# Editing a nanobody against a Caudoviricetes DNA binding domain protein

The target was a DNA binding domain protein from unclassified Caudoviricetes.

Target sequence: METAICSYCGEEKEIVASDNQGHKFCYDCMYGDDPNIPVCPEGDAYCEEQRNGYIDSKFMNMCYEVDQREAANDGTESEGTGEEPAPAEDSEEGA

Starting nanobody, numbered sequentially along the chain: QVQLQESGGGLVQPGGSLRLSCTASESISSLNFMGWYRQISGKERELVARININFDTTDYSDSVKGRFTITRDNTKNTVYLQMNSLKRGDTAVYYCNAIRILNPLRYAIWGQGTQVTVSS

The predicted pose of the binder on its target:
Amino acid sequence: METAICSYCGEEKEIVASDNQGHKFCYDCMYGDDPNIPVCPEGDAYCEEQRNGYIDSKFMNMCYEVDQREAANDGTESEGTGEEPAPAEDSEEGA
Amino acid sequence: QVQLQESGGGLVQPGGSLRLSCTASESISSLNFMGWYRQISGKERELVARININFDTTDYSDSVKGRFTITRDNTKNTVYLQMNSLKRGDTAVYYCNAIRILNPLRYAIWGQGTQVTVSS
Repeated sequence: METAICSYCGEEKEIVASDNQGHKFCYDCMYGDDPNIPVCPEGDAYCEEQRNGYIDSKFMNMCYEVDQREAANDGTESEGTGEEPAPAEDSEEGA
Repeated sequence: QVQLQESGGGLVQPGGSLRLSCTASESISSLNFMGWYRQISGKERELVARININFDTTDYSDSVKGRFTITRDNTKNTVYLQMNSLKRGDTAVYYCNAIRILNPLRYAIWGQGTQVTVSS
């Protein structure tokens, strides 16, 4: 097991998830204290697929959140301090 | 390290079609999942479609079911996303993603993203 600084919590821990963009996450950040992760019966392939789908989505969002934190700290992406633009929104035709 | 190369994004009118491609630098048979996520401006990234390489099963978000189809070609190490009946709400950056799982370990591979814009 690799030990490194977890990108999400900032603590030095064993890394259980990483990507090709330098993100590294520990077990507690990926799996800990998350009641939405399904607990699957042995051999339930459908349940395992749903569980992996949830975890994969969480993994992607954690990478995104870390990148947003870094952009905000660097000041690169924080220049737009305006609120959500007034709704000159794209009307959904046929809603 | 496995790398993903995306292509096929662009500008299309409502009702139109696009096909996205994602090619892996290594055999996709060594991966557990490949698929597509998208980020609509102002929202979190969301699953669009994925294929479980080992079980050959697919999963789609409800918003694209019946319109989008994910397929794969193992000989080209490529997955495709056929997007039909496109709506303005499909405008987003689309990311190819692949996951290798060695429980409890996960390694995610992200593409750079490709813009899909649905506008008249």

All structures here were computed, and every binding outcome is a prediction drawn from a modeled interface, not a measurement.

## Design 1: Ile109Leu

Ile109Leu, in the nanobody's CDR3, was predicted to weaken binding relative to the starting sequence. The isoleucine had only grazed Asn20 in a target loop. Leucine rested against it more fully, and nanobody Arg106 gained contact with target Ala17. These added contacts do not explain the decline, a reminder that more contact need not mean a better interface. The starting sequence remained the parent sequence, the one on which the next edit was made.

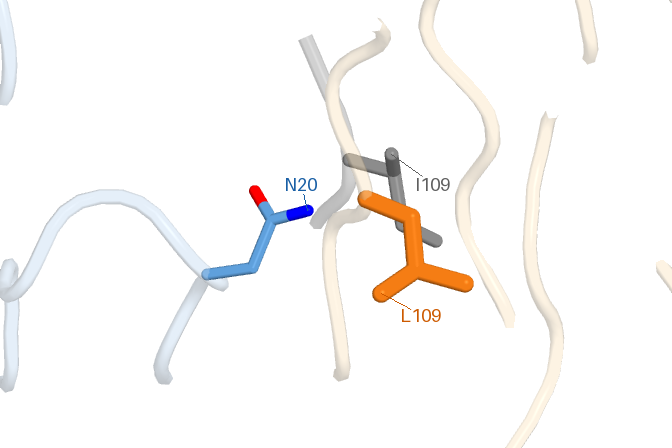
Ile109Leu beside target Asn20, with the old side chain in gray, the new one in orange and target residues in blue. Throughout, dashed lines are the polar contacts of just the one model drawn; the text follows the consensus of the predictions, so the two can differ.

## Design 2: Tyr107Val

With Tyr107Val in CDR3, computed binding went down. The tyrosine had lightly brushed target Ser18 and Phe59, whereas valine kept only the faint contact with Ser18. Nearby, nanobody Pro104 and Arg106 lost their hydrogen bonds to target Tyr31. The aromatic ring may therefore have helped shape the loop despite making little direct contact. Tyr107 was retained.

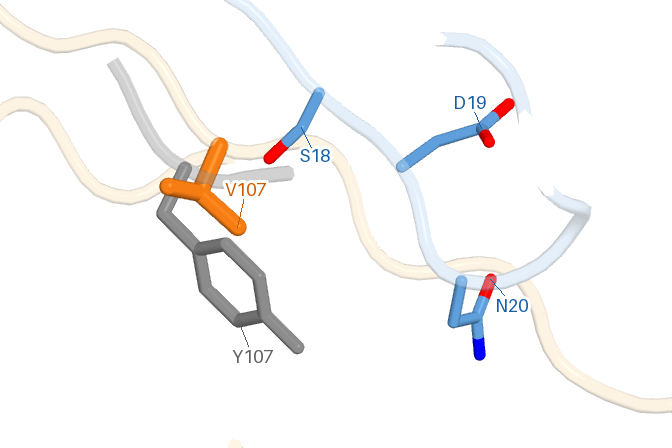
Tyr107Val with target Ser18, Asp19 and Asn20.

## Design 3: Phe33Asn and Pro104Ile

Together, Phe33Asn in CDR1 and Pro104Ile in CDR3 were predicted to strengthen binding. Phe33 had leaned on target Asn52, while the new asparagine hydrogen-bonded to Asp56 on the same helical stretch. Pro104 had touched target Met1. Isoleucine instead lay against the helical residues Tyr27 and Tyr31 and preserved the backbone hydrogen bond to Tyr31. Elsewhere, nanobody Lys43 gained a backbone hydrogen bond to target Tyr64, and nanobody Asn52 lost contact with target Glu49.

Both edits made chemical sense, placing an amide by a carboxylate and a hydrocarbon by aromatic rings, but neither was tested alone, so the credit cannot be divided. Both entered the parent sequence.

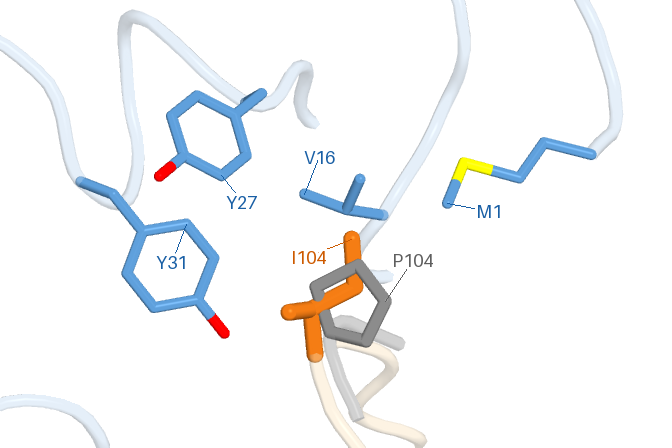
Pro104Ile with target Met1, Val16, Tyr27 and Tyr31.

## Design 4: Arg106Ile

Computed binding went up with Arg106Ile in CDR3. The arginine had formed a salt bridge with target Asp56, hydrogen-bonded to target Tyr31 and Asn52, and lain along Ile55 and Phe59. Isoleucine gave up those polar side-chain interactions and nestled among target Ala17, Met30, Ile55 and Phe59. The backbone pairing with the target strand at Val16 and Ser18 survived.

Asp56 found another partner, forming a salt bridge with nanobody Arg50. Nanobody Phe55 also gained contact with target Glu49, while the Lys43 bond to target Tyr64 and a Tyr107 contact with target Asn20 disappeared. A plausible reading is that isoleucine fitted this largely nonpolar pocket without the cost of burying a charge. Ile106 was carried forward.

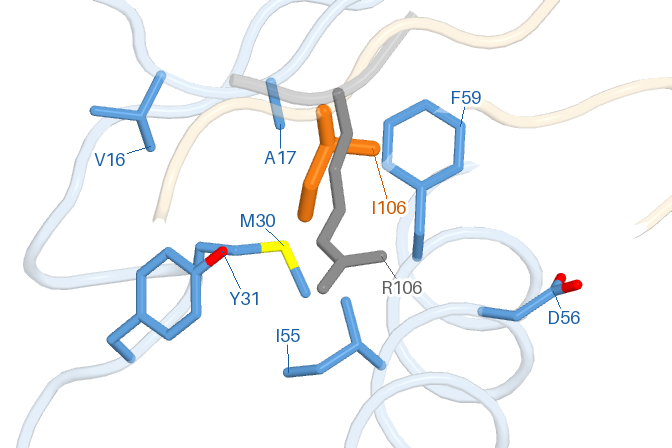
Arg106Ile amid target Val16, Ala17, Met30, Tyr31, Ile55, Asp56 and Phe59.

## Design 5: Ile106Met

Ile106Met was predicted to be severely damaging. Methionine kept the strand pairing and the contacts with target Ala17 and Phe59, but no longer met Met30 or Ile55. The nanobody shifted on the target: its Arg50, Ile101 and Ile109 lost close contact with Asp56, Ile55 and Asn20, respectively, although Ala108 picked up target Asp19. Both side chains are hydrophobic, so shape probably mattered, with methionine long and flexible where isoleucine is compact and branched. The parent sequence was unchanged.

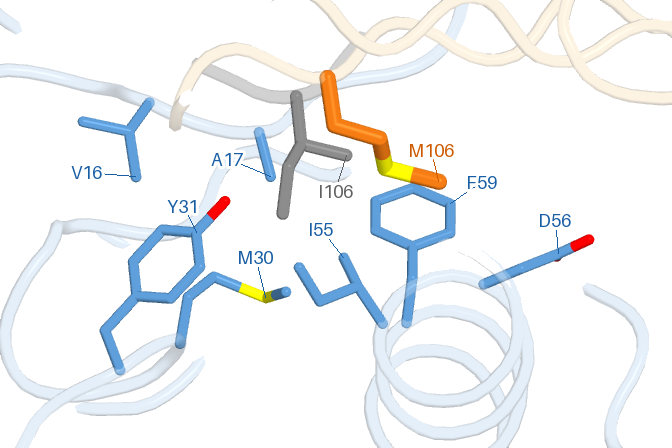
Ile106Met with target Ala17, Met30, Ile55, Phe59 and their neighbors.

## Design 6: Ile106Lys

Computed binding fell sharply with Ile106Lys. The modeling could not place this nanobody reliably, so no new contacts could be compared with those of isoleucine. Putting a charge among target Ala17, Met30, Ile55 and Phe59 was probably costly. Arginine had been accommodated here, but its broader head group offers more hydrogen bonding than lysine's, which may have offset some of that cost. Ile106 stayed.

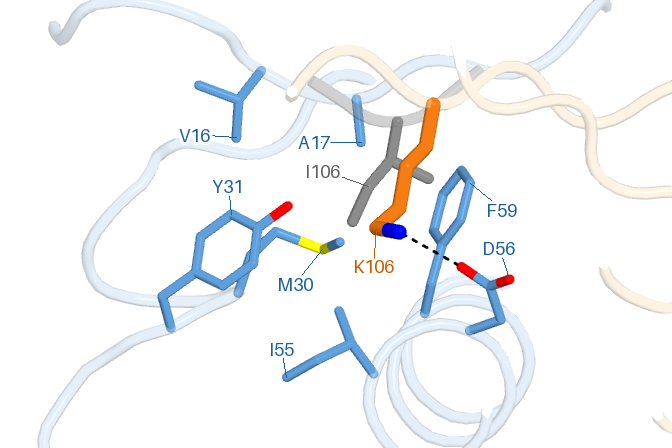
Ile106Lys shown with target residues including Met30, Ile55, Asp56 and Phe59.

## Design 7: Leu105Pro and Ile106Leu

The CDR3 pair Leu105Pro and Ile106Leu was predicted to weaken binding greatly. In the parent sequence, Leu105 covered target Met1 and Val16 while Ile106 occupied the adjacent pocket. The edited nanobody had no dependable modeled orientation. Proline restricts the backbone and could have disturbed the neighboring strand pairing, while leucine branches farther from the backbone than isoleucine and might have fitted poorly. Either or both could have been responsible, and neither was kept.

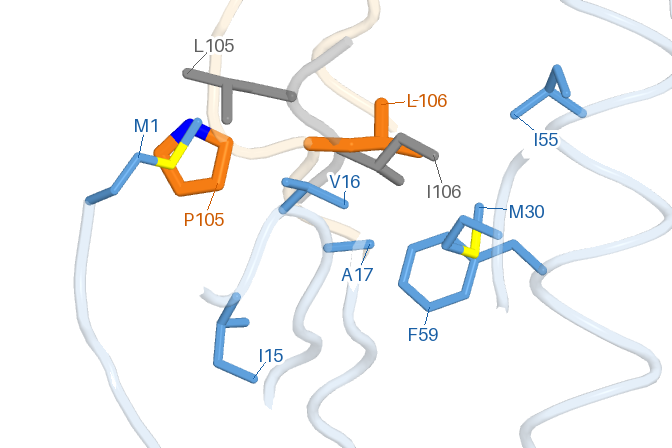
Leu105Pro and Ile106Leu with target Met1, Val16, Ala17, Met30, Ile55 and Phe59.

## Design 8: Asn32Asp

Asn32Asp in CDR1 was predicted to be tolerated, with binding essentially unchanged. Asparagine and aspartate each made only glancing contact with target Asn52. The two are similar in size, and this position was apparently too peripheral for the new charge to matter much. The parent sequence kept Asn32.

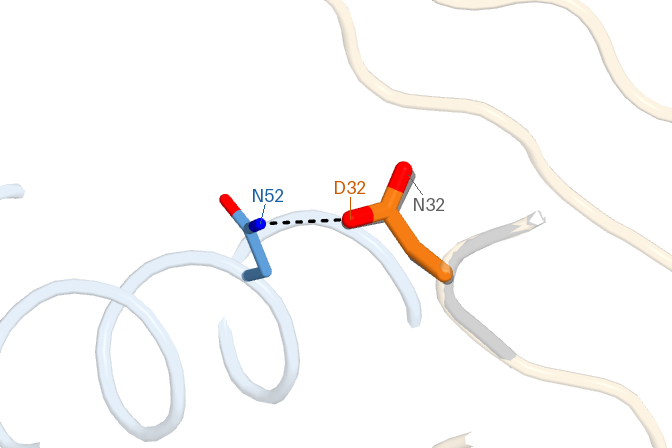
Asn32Asp near target Asn52.

## Design 9: Phe55Glu

Phe55Glu, in CDR2, lowered computed binding. The phenylalanine had rested against target Ala45 and Glu49. Glutamate lost the Ala45 contact and stayed beside Glu49, bringing negative charges close together. Repulsion between the carboxylates was a likely cause of the decline, and the edit was dropped.

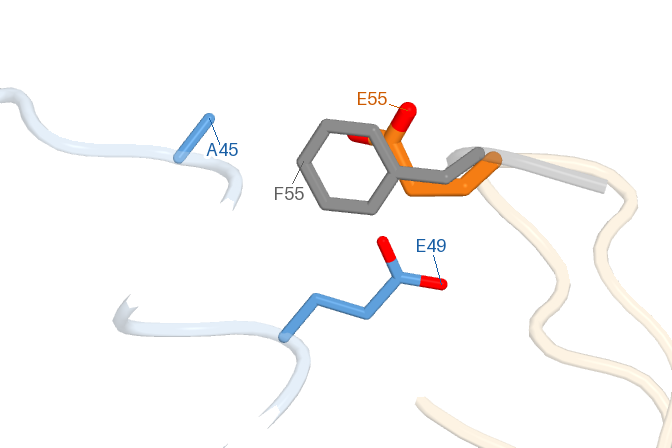
Phe55Glu with target Ala45 and Glu49.

## Design 10: Ile106Trp

A large loss of binding was predicted for Ile106Trp. Tryptophan retained the strand pairing and the contacts with target Ala17, Ile55 and Phe59. It also reached target Asn52 and Asp56 and hydrogen-bonded to Tyr31, but lost Met30.

Around it, nanobody Arg50 lost a hydrogen bond to target Ser57, Ile101 left target Ile55, and Tyr107 left target Asp19, which Ala108 now touched. The bulky ring seems to have made its new contacts at its neighbors' expense. Isoleucine remained in the parent sequence.

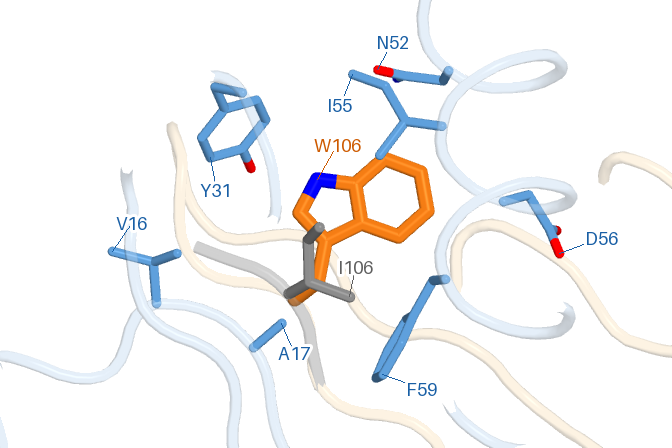
Ile106Trp with target Ala17, Tyr31, Asn52, Ile55, Asp56 and Phe59.

## Design 11: Ile99Tyr

Ile99Tyr in CDR3 was predicted to be highly damaging. Isoleucine had sat against target Asp56. Tyrosine kept that contact, hydrogen-bonded to the Asp56 backbone and extended to Phe59. Nanobody Ala108 gained target Asp19, but Ile101 and Ile109 lost their contacts with target Ile55 and Asn20. As with Trp106, a large aromatic group may have crowded the loop out of its preferred fit. The edit was not adopted.

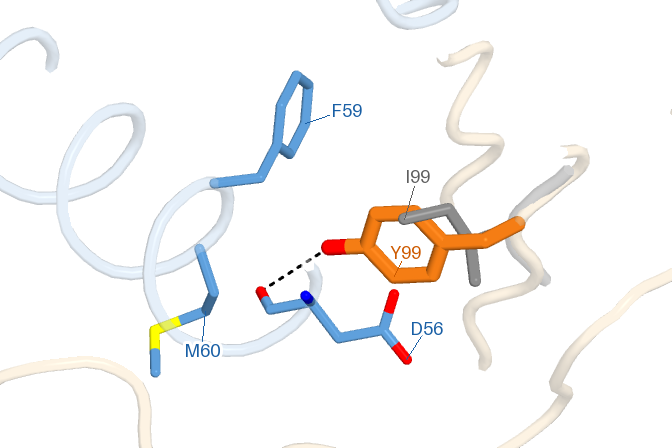
Ile99Tyr with target Asp56, Phe59 and Met60.

## Design 12: Phe55Ser

Phe55Ser in CDR2 was predicted to be advantageous. Serine replaced the ring's contacts with target Ala45 and Glu49 with a hydrogen bond to Glu49. The three residues tried here suggested a consistent picture: beside this carboxylate, a small neutral hydrogen-bond donor did better than a hydrophobic ring, and a negative charge did worse. Ser55 joined the parent sequence.

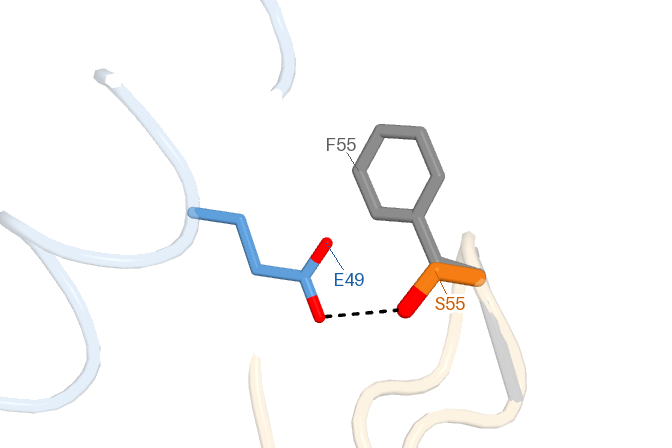
Phe55Ser beside target Glu49, with the old nanobody laid onto the new pose.

## Design 13: Asn52Asp and Ile104Ala

Combining Asn52Asp in CDR2 with Ile104Ala in CDR3 sent computed binding steeply down. Nanobody Asn52 had lain against target Glu49, and aspartate kept that contact while introducing a like charge. Ala104 preserved both the contact and the backbone hydrogen bond with target Tyr31, but no longer reached Tyr27. Repulsion and lost hydrophobic contact could each have contributed, and this design did not separate them. Both edits were discarded.

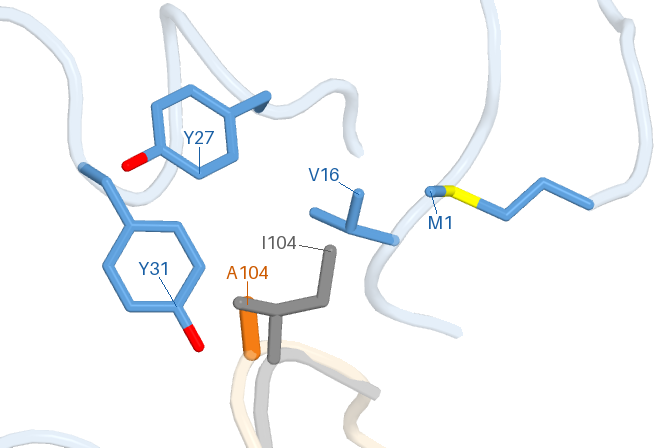
Ile104Ala with target Met1, Val16, Tyr27 and Tyr31.

## Design 14: Ala108Tyr

Ala108Tyr in CDR3 was predicted to weaken binding. Alanine had paired its backbone with target Ser18 and Asn20 and touched Phe59. Tyrosine kept all of this, added contacts with target Asp19, Asp56 and Met60, and hydrogen-bonded to Asp56.

The nanobody also moved. Its Glu44 gained a hydrogen bond to target Asn61 and its Tyr107 met target Asn20, but Asn33 lost its bond to Asp56, and Arg50 lost its packing against Asp56 and its bond to target Ser57. The ring probably displaced more useful interactions than it supplied. Ala108 was retained.

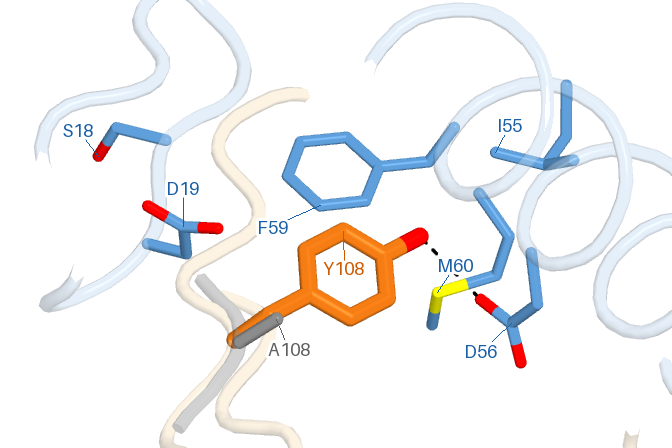
Ala108Tyr with target Ser18, Asp19, Ile55, Asp56, Phe59 and Met60.

## Design 15: Arg50Val and Ile106Met

Computed binding dropped markedly when Arg50Val in CDR2 was combined with Ile106Met. Valine made no lasting contact with the target, forfeiting arginine's salt bridge to Asp56 and hydrogen bond to Ser57. Methionine again missed target Met30 and Ile55, and the nanobody's position shifted. Because Ile106Met alone had already caused a large predicted loss, this design could not establish how much Arg50 mattered. The parent sequence stood.

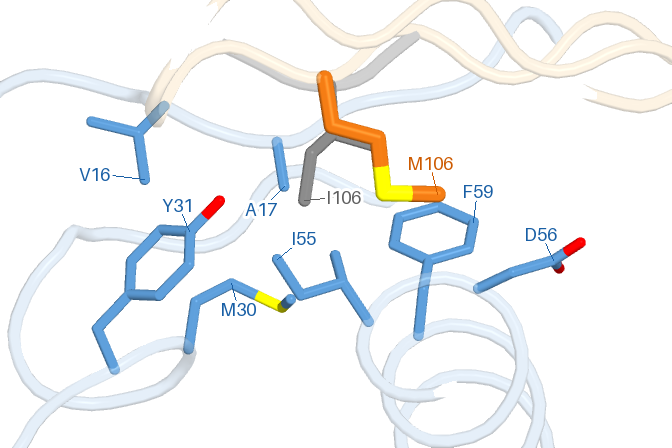
Ile106Met with target Val16, Ala17, Met30, Ile55 and Phe59.

## Design 16: Ile106Ala and Ile109Leu

Ile106Ala with Ile109Leu was predicted to reduce binding. Alanine held the strand pairing and touched target Ala17 and Phe59, but fell short of Met30 and Ile55. Leu109 contacted target Asn20, as isoleucine did in the parent sequence. Since Ile109Leu had been unfavorable in Design 1, either edit could have contributed.

The decline was milder than with Met106, which lost the same pocket contacts, so those losses alone cannot explain methionine's result. Underfilling the pocket may have cost less than inserting an ill-fitting side chain. Neither edit was carried forward.

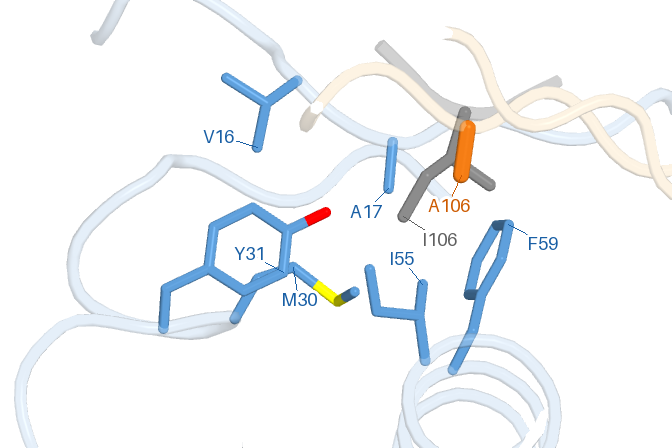
Ile106Ala with target Val16, Ala17, Met30, Tyr31, Ile55 and Phe59.

## Design 17: Leu105Gln

Leu105Gln in CDR3 was predicted to weaken binding substantially. Leucine had covered target Met1 and Val16, while glutamine touched only Met1. A polar amide was probably a poor match for this nonpolar patch, right beside the strand pairing. Leu105 stayed.

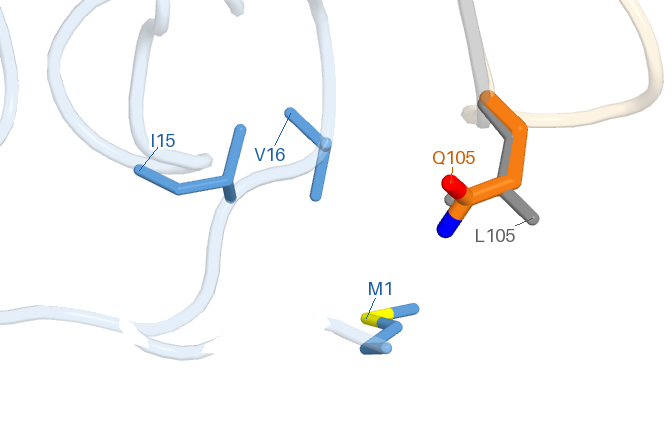
Leu105Gln with target Met1, Ile15 and Val16.

## The best design

Design 12 was the best overall, carrying Phe33Asn, Phe55Ser, Pro104Ile and Arg106Ile. Its predicted binding was far stronger than that of the starting nanobody, and its interface was modeled with confidence.

Final sequence: QVQLQESGGGLVQPGGSLRLSCTASESISSLNNMGWYRQISGKERELVARININSDTTDYSDSVKGRFTITRDNTKNTVYLQMNSLKRGDTAVYYCNAIRILNILIYAIWGQGTQVTVSS

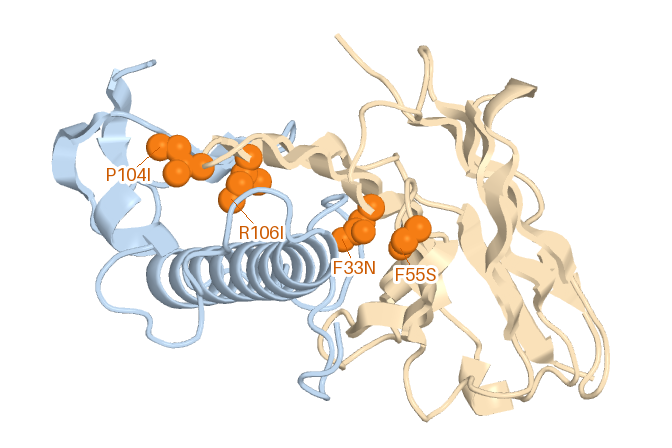
The whole final complex, with the target in pale blue, the nanobody in pale orange and side chains that differ from the start as orange spheres.

## What this target wants from a binder

The predictions favored a CDR3 that pairs with the target's strand, with the backbones of nanobody residues 106 and 108 bonding to target Val16, Ser18 and Asn20. Around that pairing they favored closely fitted aliphatic side chains. Position 106 preferred isoleucine in the pocket of target Ala17, Met30, Ile55 and Phe59, and position 105 preferred leucine over target Met1 and Val16. Ile104 against target Tyr27 and Tyr31 also appeared suitable, although it was only tested alongside other edits. Ile99, Tyr107, Ala108 and Ile109 each outperformed the replacement tried. Nanobody Ile101, against target Asn52 and Ile55, and framework Tyr37 and Trp110, against target Met60, supported the modeled interface but were never varied.

Along the target's acidic helical face, the predictions favored hydrogen-bond donors and a suitably placed positive charge. Nanobody Ser55 and Thr57 bonded to Glu49, while Asn33 and Arg50 engaged Asp56. Of these, only the benefit of Ser55 was isolated.

The predictions argued against acidic side chains near target Glu49, bulky aromatics at nanobody positions 99, 106 and 108, a polar residue at 105, and long or charged residues at 106. A new contact was no guarantee of better predicted binding, especially when it disturbed the interactions around it.